Biochemist: How does a small protein grip a helical surface where aromatic and aliphatic side chains lie among charges and amides that are comfortable in water? That is the problem posed by this death domain-containing protein from Euechinoidea, a group of sea urchins.

The target sequence is: MPRNGDPTSYYHLNSNVPIKAPEGPLSDQVLWTIATNLTSPWYELAYALNLPDIELARIDKLYPTHPEHDRHFGALRDWRYRSLKLIPPHEAAMELSNSMKKLGRQDLCNFVLYKYQEALQCS

The starting minibinder is: SPEEEYDREFERLERAYREGRKDSEEVAEELIRLFRELGLDDLVWFDADAFGRVIDRYFERNP

Predicted starting complex, target first:
């Protein structure tokens, strides 16, 4: 049956693994909102997320002339990918909120907490 | 800056919570108002009691 009007057939272009459209506090929408609201250099975010130096070098190589928010977004997506191999999504969401606090961005910390609560209500 | 103002407002809310002047639902309601001023989210239906429970856990983890 055709699925033209149904978004459930989406795949992320960055992965060979079929996934549902991202929702909740770790969604691309949330990470993009964070990335576009950060004003500090992207490496401060990378340190707050505890990304290894090899990943900092990789992200820097991937986005040499892109706007800073693209590097922030890349770092957040890299962190999400790595974290979800190791811990449950709810723990990763709490770590994300804590990372925003470490950056001095209590507003983004609380934003992640809000999106987390929103996801609980919609489940 | 807007970020610094948000931090001051949140510190005020946290003090009120820890001193027993506001409960977590009251803090949650204020935080939603602050999000609106920052443009971080649209106006989605919000359960202050449910968000308040998340706020309680946050304050327990961050004394």
């Amino acid at each position: 049956m055709p699925r033209n009007g149904d978004p459930t057939s989406y795949y992320h272009l960055n992965s060979n693994v079929p996934i549902k459209a991202p929702e909740g506090p770790l969604s691309d929408q949330v990470l993009w909102t964070i990335a576009t609201n950060l004003t500090s250099p992207w490496y401060e975010l990378a340190y707050a997320l505890n990304l290894p130096d090899i990943e900092l070098a990789r992200i820097d190589k991937l986005y040499p002339t892109h706007p800073e928010h693209d590097r922030h977004f890349g770092a957040l997506r890299d962190w999400r990918y790595r974290s979800l191999k190791l811990i449950p999504p709810h723990e990763a969401a709490m770590e994300l909120s804590n990372s925003m606090k470490k950056l001095g961005r209590q507003d983004l910390c609380n934003f992640v907490l809000y999106k987390y609560q929103e996801a609980l209500q919609c489940s | 800056s807007p970020e610094e103002e948000y931090d001051r407002e949140f510190e005020r809310l946290e003090r009120a919570y820890r001193e027993g002047r506001k409960d977590s639902e009251e803090v949650a309601e204020e935080l939603i108002r602050l999000f609106r001023e920052l443009g971080l989210d649209d106006l989605v239906w919000f359960d202050a009691d449910a968000f308040g429970r998340v706020i309680d856990r946050y304050f327990e983890r961050n004394p």

Structural biologist: It has to bury greasy surface without stranding the polar groups nearby. All the structures and binding effects here are computed rather than measured, so they may be mistaken.

Biochemist: The first round changes the binder's tyrosine 6 to lysine, phenylalanine 35 to glycine and arginine 57 to tyrosine. What happens?

Structural biologist: The set is predicted to be harmful. It puts one mutation in each of the three helices, but neither design can be placed reliably on the target, so contacts cannot explain the difference. The starting design remains the current lead.

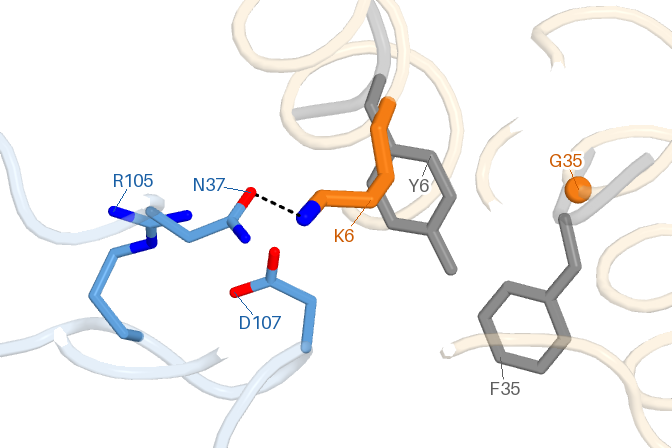
Binder tyrosine 6 to lysine and phenylalanine 35 to glycine, with old side chains gray, new ones orange, and target Asn37, Arg105 and Asp107 blue. The close-ups each come from a single predicted structure, whose polar contacts are dashed; the description keeps to bonds found in a majority of the models.

Biochemist: What about aspartate 42 to leucine, alanine 50 to isoleucine and isoleucine 55 to leucine?

Structural biologist: These are predicted to be very helpful, and all three carry forward. The binder now has a defined position. Its loop residue Leu42 grazes target Thr33 and Asn37, while Ile50, in its third helix, rests against target Tyr114, Gln117 and Gln121. Binder Leu55 makes no consistent contact. Added hydrophobic surface at two separate spots plausibly anchors the complex, though no single mutation can take the credit.

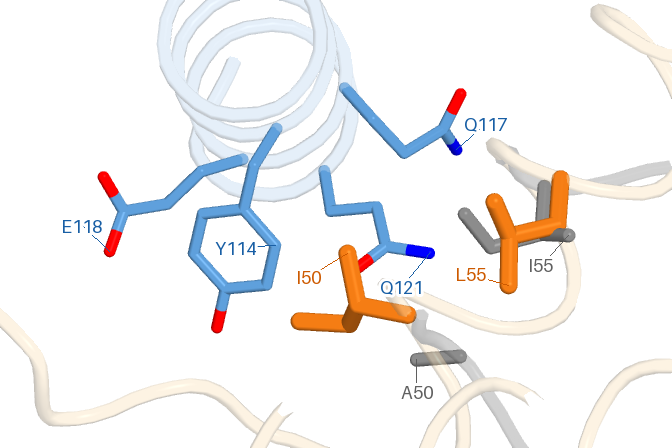
Binder alanine 50 to isoleucine and isoleucine 55 to leucine, with target Tyr114, Gln117, Glu118 and Gln121.

Biochemist: And phenylalanine 10 to methionine with valine 54 to alanine?

Structural biologist: That pair is predicted to be very harmful. In the current lead, first-helix Phe10 lies against target Gln106, and third-helix Val54 against target Leu113 and Gln117. Neither replacement keeps a steady contact. The binder shifts, also separating its Leu40 from target Asp107 and its Phe46 from target Phe111. Either mutation, or their combination, could be responsible.

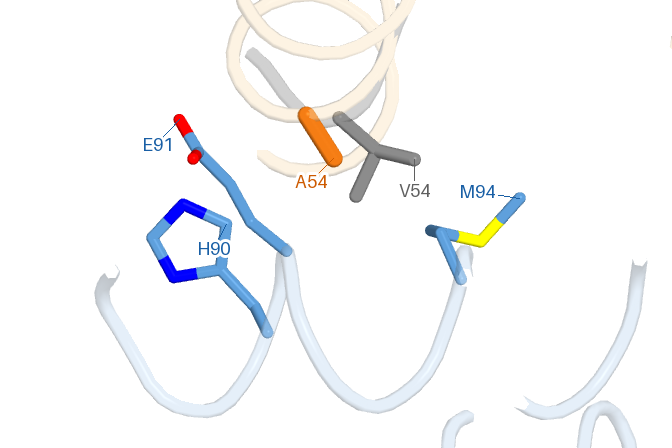
Binder valine 54 to alanine, with the old binder overlaid on the new pose and target His90, Glu91 and Met94 drawn.

Biochemist: How do aspartate 41 to glutamate and phenylalanine 46 to lysine fare?

Structural biologist: They are predicted to be strongly harmful. Both are in a binder loop, where Asp41 has no regular partner but Phe46 meets target Phe111 and Tyr114. The variant has no dependable placement, perhaps because a charged lysine is a poor substitute beside two aromatic rings.

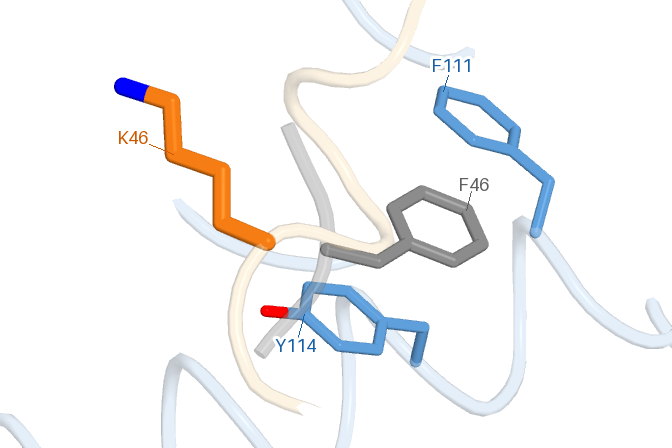
Binder phenylalanine 46 to lysine, with target Phe111 and Tyr114.

Biochemist: Next come glutamate 3 to aspartate and arginine 57 to histidine.

Structural biologist: A very harmful change, by prediction. Binder Glu3, early in the first helix, forms a salt bridge with target Arg105, and binder Arg57 brushes target Tyr116. Aspartate keeps the charge with less reach, while histidine is shorter than arginine and mostly neutral. The variant's position is uncertain, so the cause stays open.

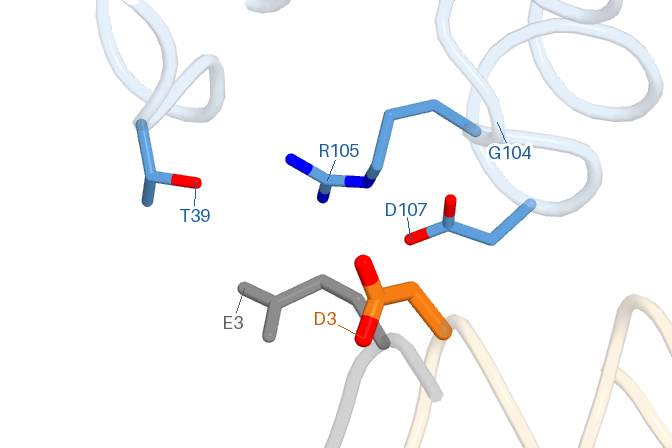
Binder glutamate 3 to aspartate, with target Thr39, Gly104, Arg105 and Asp107.

Biochemist: What of glutamate 3 to phenylalanine, aspartate 47 to tyrosine and arginine 53 to tyrosine?

Structural biologist: This round is predicted to be highly harmful. Besides the salt bridge from Glu3, the current lead has a backbone hydrogen bond between its loop residue Asp47 and target Tyr114, and a glancing contact from its Arg53 to target Gln121. With three charges exchanged for bulky rings, no clear binding arrangement emerges.

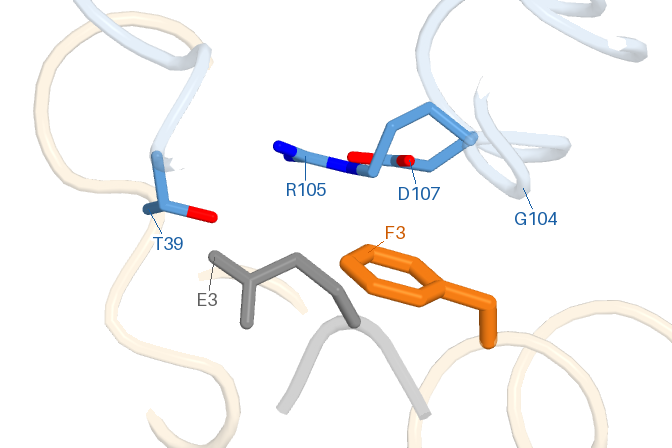
Binder glutamate 3 to phenylalanine, with target Thr39, Gly104, Arg105 and Asp107.

Biochemist: Take glutamate 3 to proline, phenylalanine 10 to asparagine and phenylalanine 46 to lysine.

Structural biologist: Together they are predicted to be very harmful, leaving the complex unresolved. The binder gives up the rings that meet target Gln106, Phe111 and Tyr114, plus the charge facing target Arg105. Lost aromatic packing is a reasonable suspect, and proline's own effect cannot be separated out.

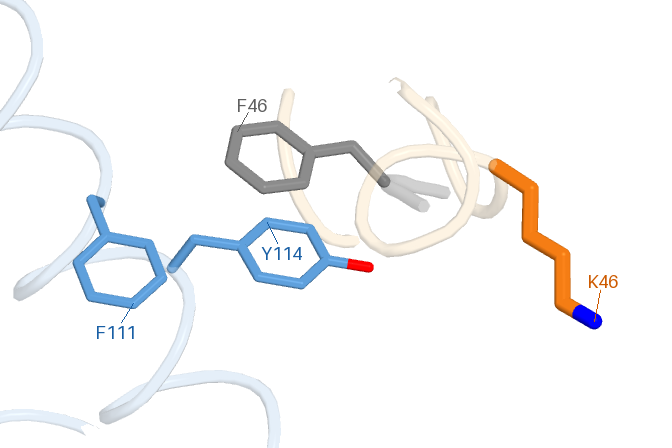
Binder phenylalanine 46 to lysine, shown with target Phe111 and Tyr114.

Biochemist: And phenylalanine 10 to tyrosine, phenylalanine 35 to lysine and tyrosine 58 to tryptophan?

Structural biologist: The predicted effect is severely harmful. Binder Phe10 and Phe35 lie against target Gln106 and Asp107, respectively. Binder Tyr58 hydrogen-bonds to target Lys101 and Gln106 and leans on target Leu113. The variant cannot be positioned with confidence. Tryptophan lacks tyrosine's hydroxyl, and lysine may disturb packing around the second helix.

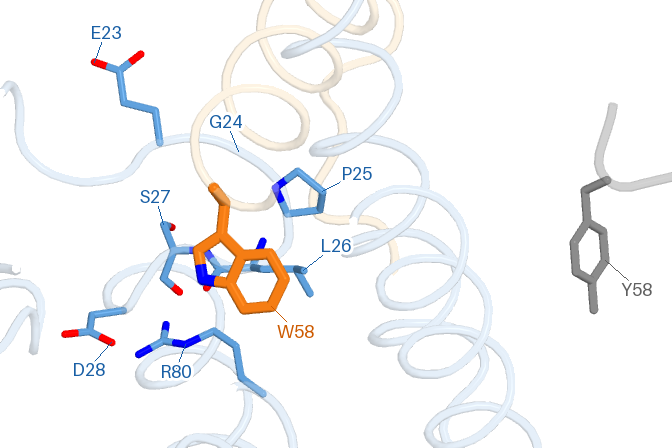
Binder tyrosine 58 to tryptophan, overlaid on the earlier pose, with target residues including Glu23, Leu26, Asp28 and Arg80.

Biochemist: What follows from tyrosine 6 to phenylalanine and valine 54 to isoleucine?

Structural biologist: Both are conservative, yet the pair is predicted to be very harmful. Binder Tyr6 sits against target Gln106 and Asp107 and hydrogen-bonds to target Asn110. Removing its hydroxyl may cost that bond, while isoleucine may crowd target Leu113 and Gln117. There is no trustworthy model of the new complex to distinguish these ideas.

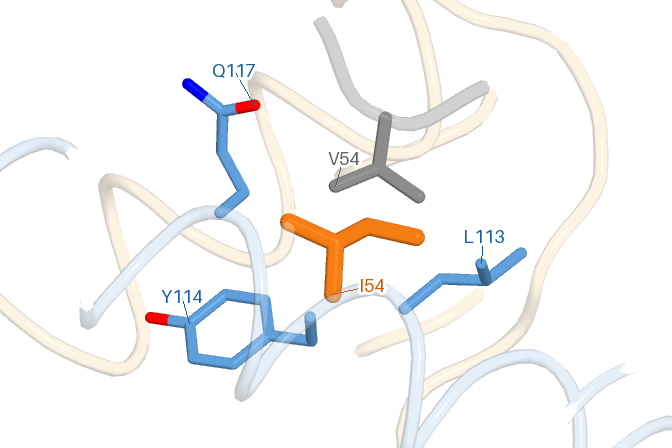
Binder valine 54 to isoleucine, with target Leu113, Tyr114 and Gln117.

Biochemist: How about aspartate 41 to glutamate, valine 54 to alanine and arginine 57 to serine?

Structural biologist: This combination is predicted to be helpful and becomes the current lead. Binder Ala54 still nestles against target Leu113 and Gln117. Binder Ser57 skims target Gln117, where arginine skimmed Tyr116, and binder Glu41 has no lasting contact. The hydrogen bond from binder Tyr58 to target Gln106 disappears. Smaller side chains may let the third helix settle more comfortably, although the contacts show no obvious gain. Since alanine is accepted here, its earlier setback probably involves the accompanying methionine.

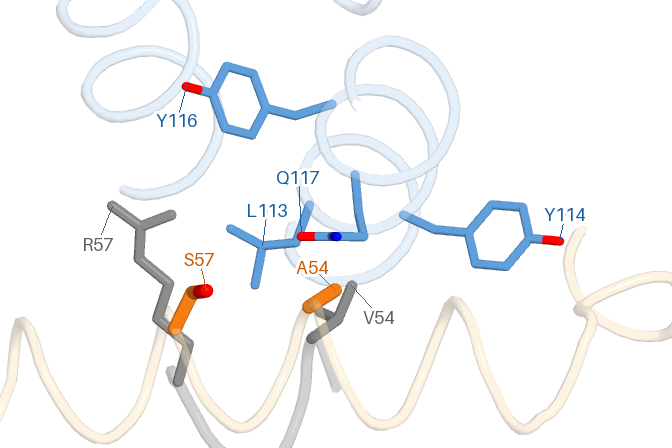
Binder valine 54 to alanine and arginine 57 to serine, with target Leu113, Tyr114, Tyr116 and Gln117.

Biochemist: From there, what do phenylalanine 10 to tryptophan, phenylalanine 46 to asparagine and phenylalanine 51 to isoleucine do?

Structural biologist: They are predicted to be strongly harmful. Three binder rings change at once: Phe10 on target Gln106, Phe46 on target Phe111 and Tyr114, and Phe51 on target Asn110 and Tyr114. Reshaping so much packing surface may be why the variant finds no definite seat.

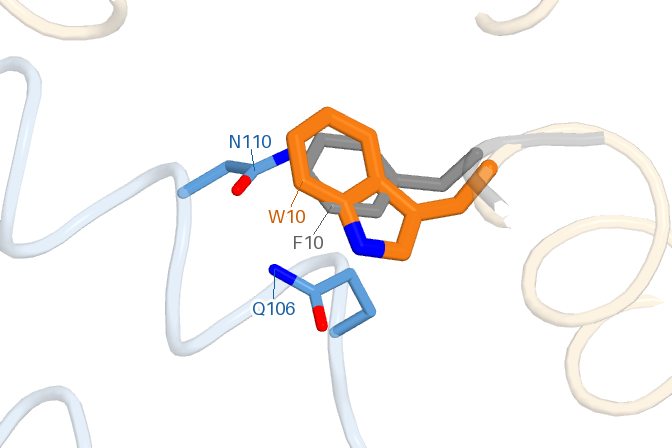
Binder phenylalanine 10 to tryptophan, with target Gln106 and Asn110.

Biochemist: Then leucine 42 to aspartate, aspartate 47 to leucine and arginine 61 to leucine?

Structural biologist: Very harmful, the prediction says, with no reliable placement. In the current lead, Leu42 fits against target Asn37, Leu108 and Phe111, so restoring aspartate would put a charge on a largely greasy patch. That fits the earlier gain with leucine, but binder Asp47 on target Tyr114 and binder Arg61 on target Met94 are replaced too.

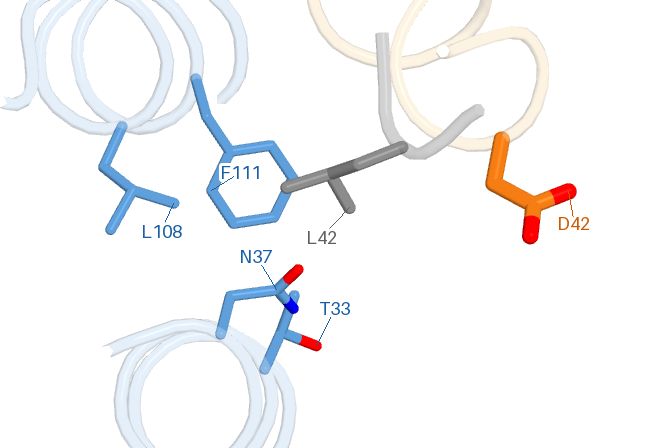
Binder leucine 42 to aspartate, with target Thr33, Asn37, Leu108 and Phe111.

Biochemist: Consider tyrosine 6 to phenylalanine, leucine 43 to phenylalanine and arginine 53 to lysine.

Structural biologist: These mutations are predicted to be highly harmful. Binder Leu43 contacts target Phe111 from the loop, and binder Arg53 lies along target Gln117 and Gln121. Where their replacements sit is unclear. Both rounds that remove the hydroxyl of binder Tyr6 fare badly, suggesting its bond to target Asn110 matters, though neither isolates it.

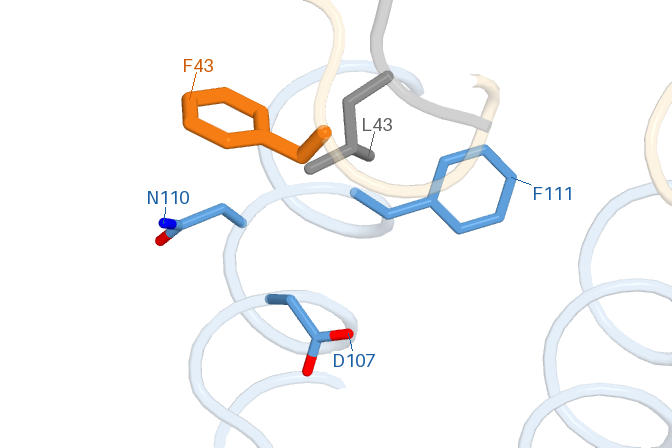
Binder leucine 43 to phenylalanine, with target Asp107, Asn110 and Phe111.

Biochemist: What about glutamate 3 to isoleucine, leucine 31 to alanine and phenylalanine 46 to leucine?

Structural biologist: The result is predicted to be very harmful. Binder Glu3 pairs with target Arg105, binder Leu31 just reaches target Asn110, and binder Phe46 meets the target's two rings. None of the replacements holds a contact, and the binder moves, pulling its Tyr6 off target Gln106. Trimming the second-helix leucine might also loosen the binder's own core.

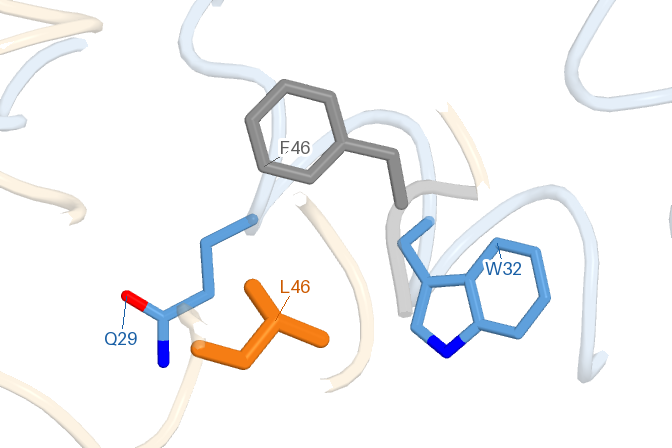
Binder phenylalanine 46 to leucine, with the old binder overlaid on the new pose and target Gln29 and Trp32 drawn.

Biochemist: And tyrosine 6 to leucine, aspartate 47 to tryptophan and arginine 53 to threonine?

Structural biologist: That set is predicted to be severely harmful, and the binder's position becomes doubtful. Leucine's side chain cannot hydrogen-bond to target Asn110, tryptophan might distort the loop that bonds to target Tyr114, and threonine has less reach toward target Gln117 and Gln121. Any of these could contribute.

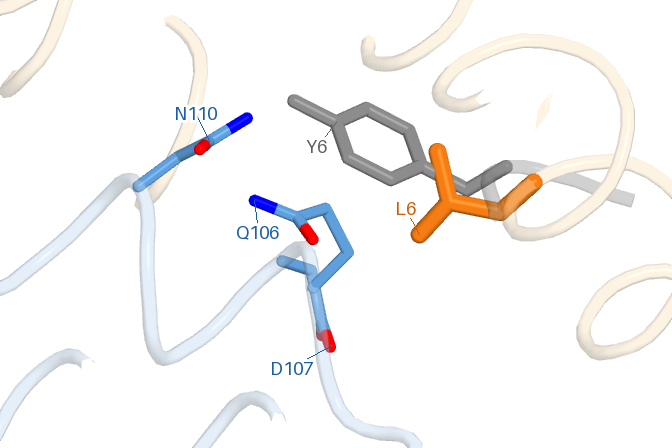
Binder tyrosine 6 to leucine, with target Gln106, Asp107 and Asn110.

Biochemist: How do glutamate 3 to glutamine, leucine 31 to isoleucine and isoleucine 50 to arginine turn out?

Structural biologist: They are predicted to be very harmful. Binder Ile50 covers target Tyr114, Gln117 and Glu118. Arginine could in principle pair with that glutamate, but no convincing complex appears. Losing compact hydrophobic packing may be the cost, although the binder residues facing target Arg105 and Asn110 also change.

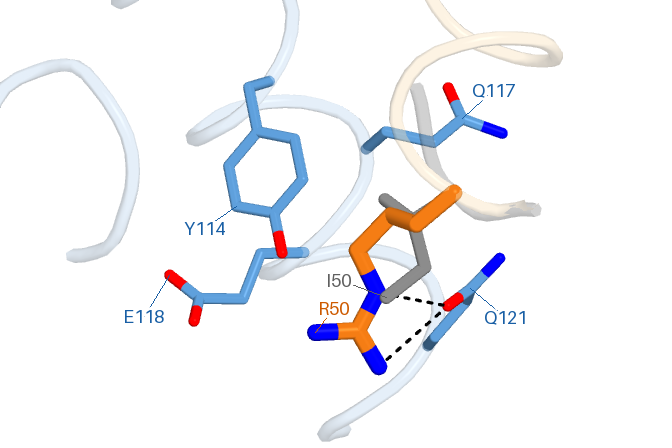
Binder isoleucine 50 to arginine, with target Tyr114, Gln117, Glu118 and Gln121.

Biochemist: And glutamate 3 to proline with glutamate 60 to lysine?

Structural biologist: The pair is predicted to be helpful, and both join the current lead. Binder Pro3 still touches target Arg105 without a salt bridge, so that bridge is dispensable here. Binder position 60 has no steady contact before or after. Binder Asp7 gains packing with target Gln106, and binder Phe10 with target Asn110, while binder Phe46 leaves target Phe111. Proline often suits the start of a helix and may adjust its seating, but the reduced negative charge could also matter.

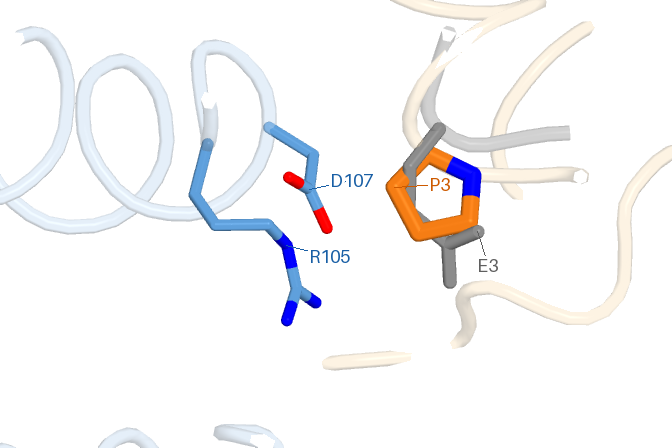
Binder glutamate 3 to proline, with target Arg105 and Asp107.

Biochemist: What comes of phenylalanine 10 to leucine, leucine 42 to phenylalanine and aspartate 47 to serine?

Structural biologist: A strongly harmful effect is predicted, with no settled arrangement. Leucine may cover target Gln106 and Asn110 less well than a flat ring does. Phenylalanine may be too bulky among target Thr33, Asn37, Leu108 and Phe111, and serine may alter the binder loop beside target Tyr114.

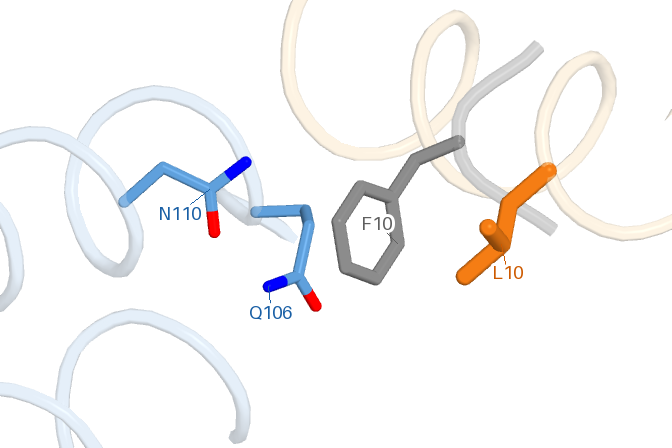
Binder phenylalanine 10 to leucine, with target Gln106 and Asn110.

Biochemist: And phenylalanine 10 to methionine, glutamate 25 to leucine and phenylalanine 35 to alanine?

Structural biologist: This round is predicted to be very harmful. Binder Glu25, in the second helix, has no consistent target partner, but binder Phe10 and Phe35 together cover target Gln106, Asn110 and Asp107. The variant cannot be placed reliably, possibly because those rings support both the interface and the fold.

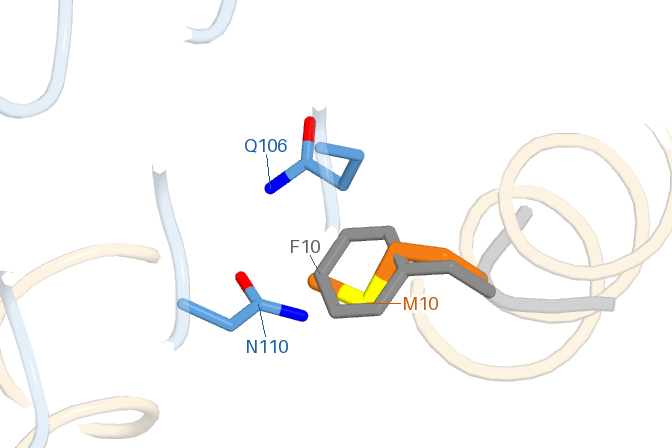
Binder phenylalanine 10 to methionine, with target Gln106 and Asn110.

Biochemist: Which design comes out best overall?

Structural biologist: The one that gains Pro3 and Lys60: SPPEEYDREFERLERAYREGRKDSEEVAEELIRLFRELGLELLVWFDADIFGRALDSYFKRNP

It also carries Glu41, Leu42, Ile50, Ala54, Leu55 and Ser57. It is predicted to be far better than the start, and its interface is modelled with confidence.

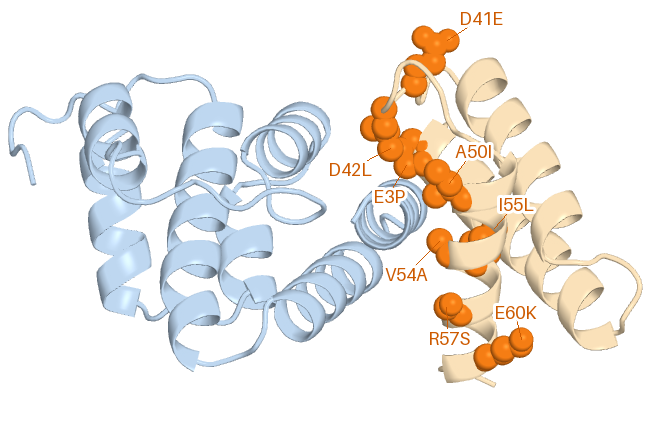
The whole final complex, with the target pale blue, the binder pale orange, and side chains that differ from the start as orange spheres.

Biochemist: So what does this target want from a binder?

Structural biologist: The predictions favor hydrophobic packing on two patches. Binder Leu42 and Leu43 gather around target Phe111, with Leu42 also reaching target Leu108, while binder Ile50 and Phe51 meet target Tyr114. A small alanine at binder position 54 fits against target Leu113 and Gln117. Near target Gln106, Asp107 and Asn110, they favor the binder's Tyr6, Phe10 and Phe35 rings, supported by its Leu40, and proline at position 3 suits the edge by target Arg105.

Hydrogen bonds complete the modelled interface: binder Tyr6 to target Asn110, Asp7 to the target's Gln106 backbone, Arg53 to target Gln121, Tyr58 to target Lys101, and a backbone bond linking binder Asp47 with target Tyr114.

The predictions disfavor charges at binder positions 35, 42, 46 and 50, extra bulk at 42, 43 and 54, and replacing its Tyr6, Phe10, Phe46 or Asp47. Because every round combines mutations, these preferences are inferred from the overall pattern, and none is established for one position alone.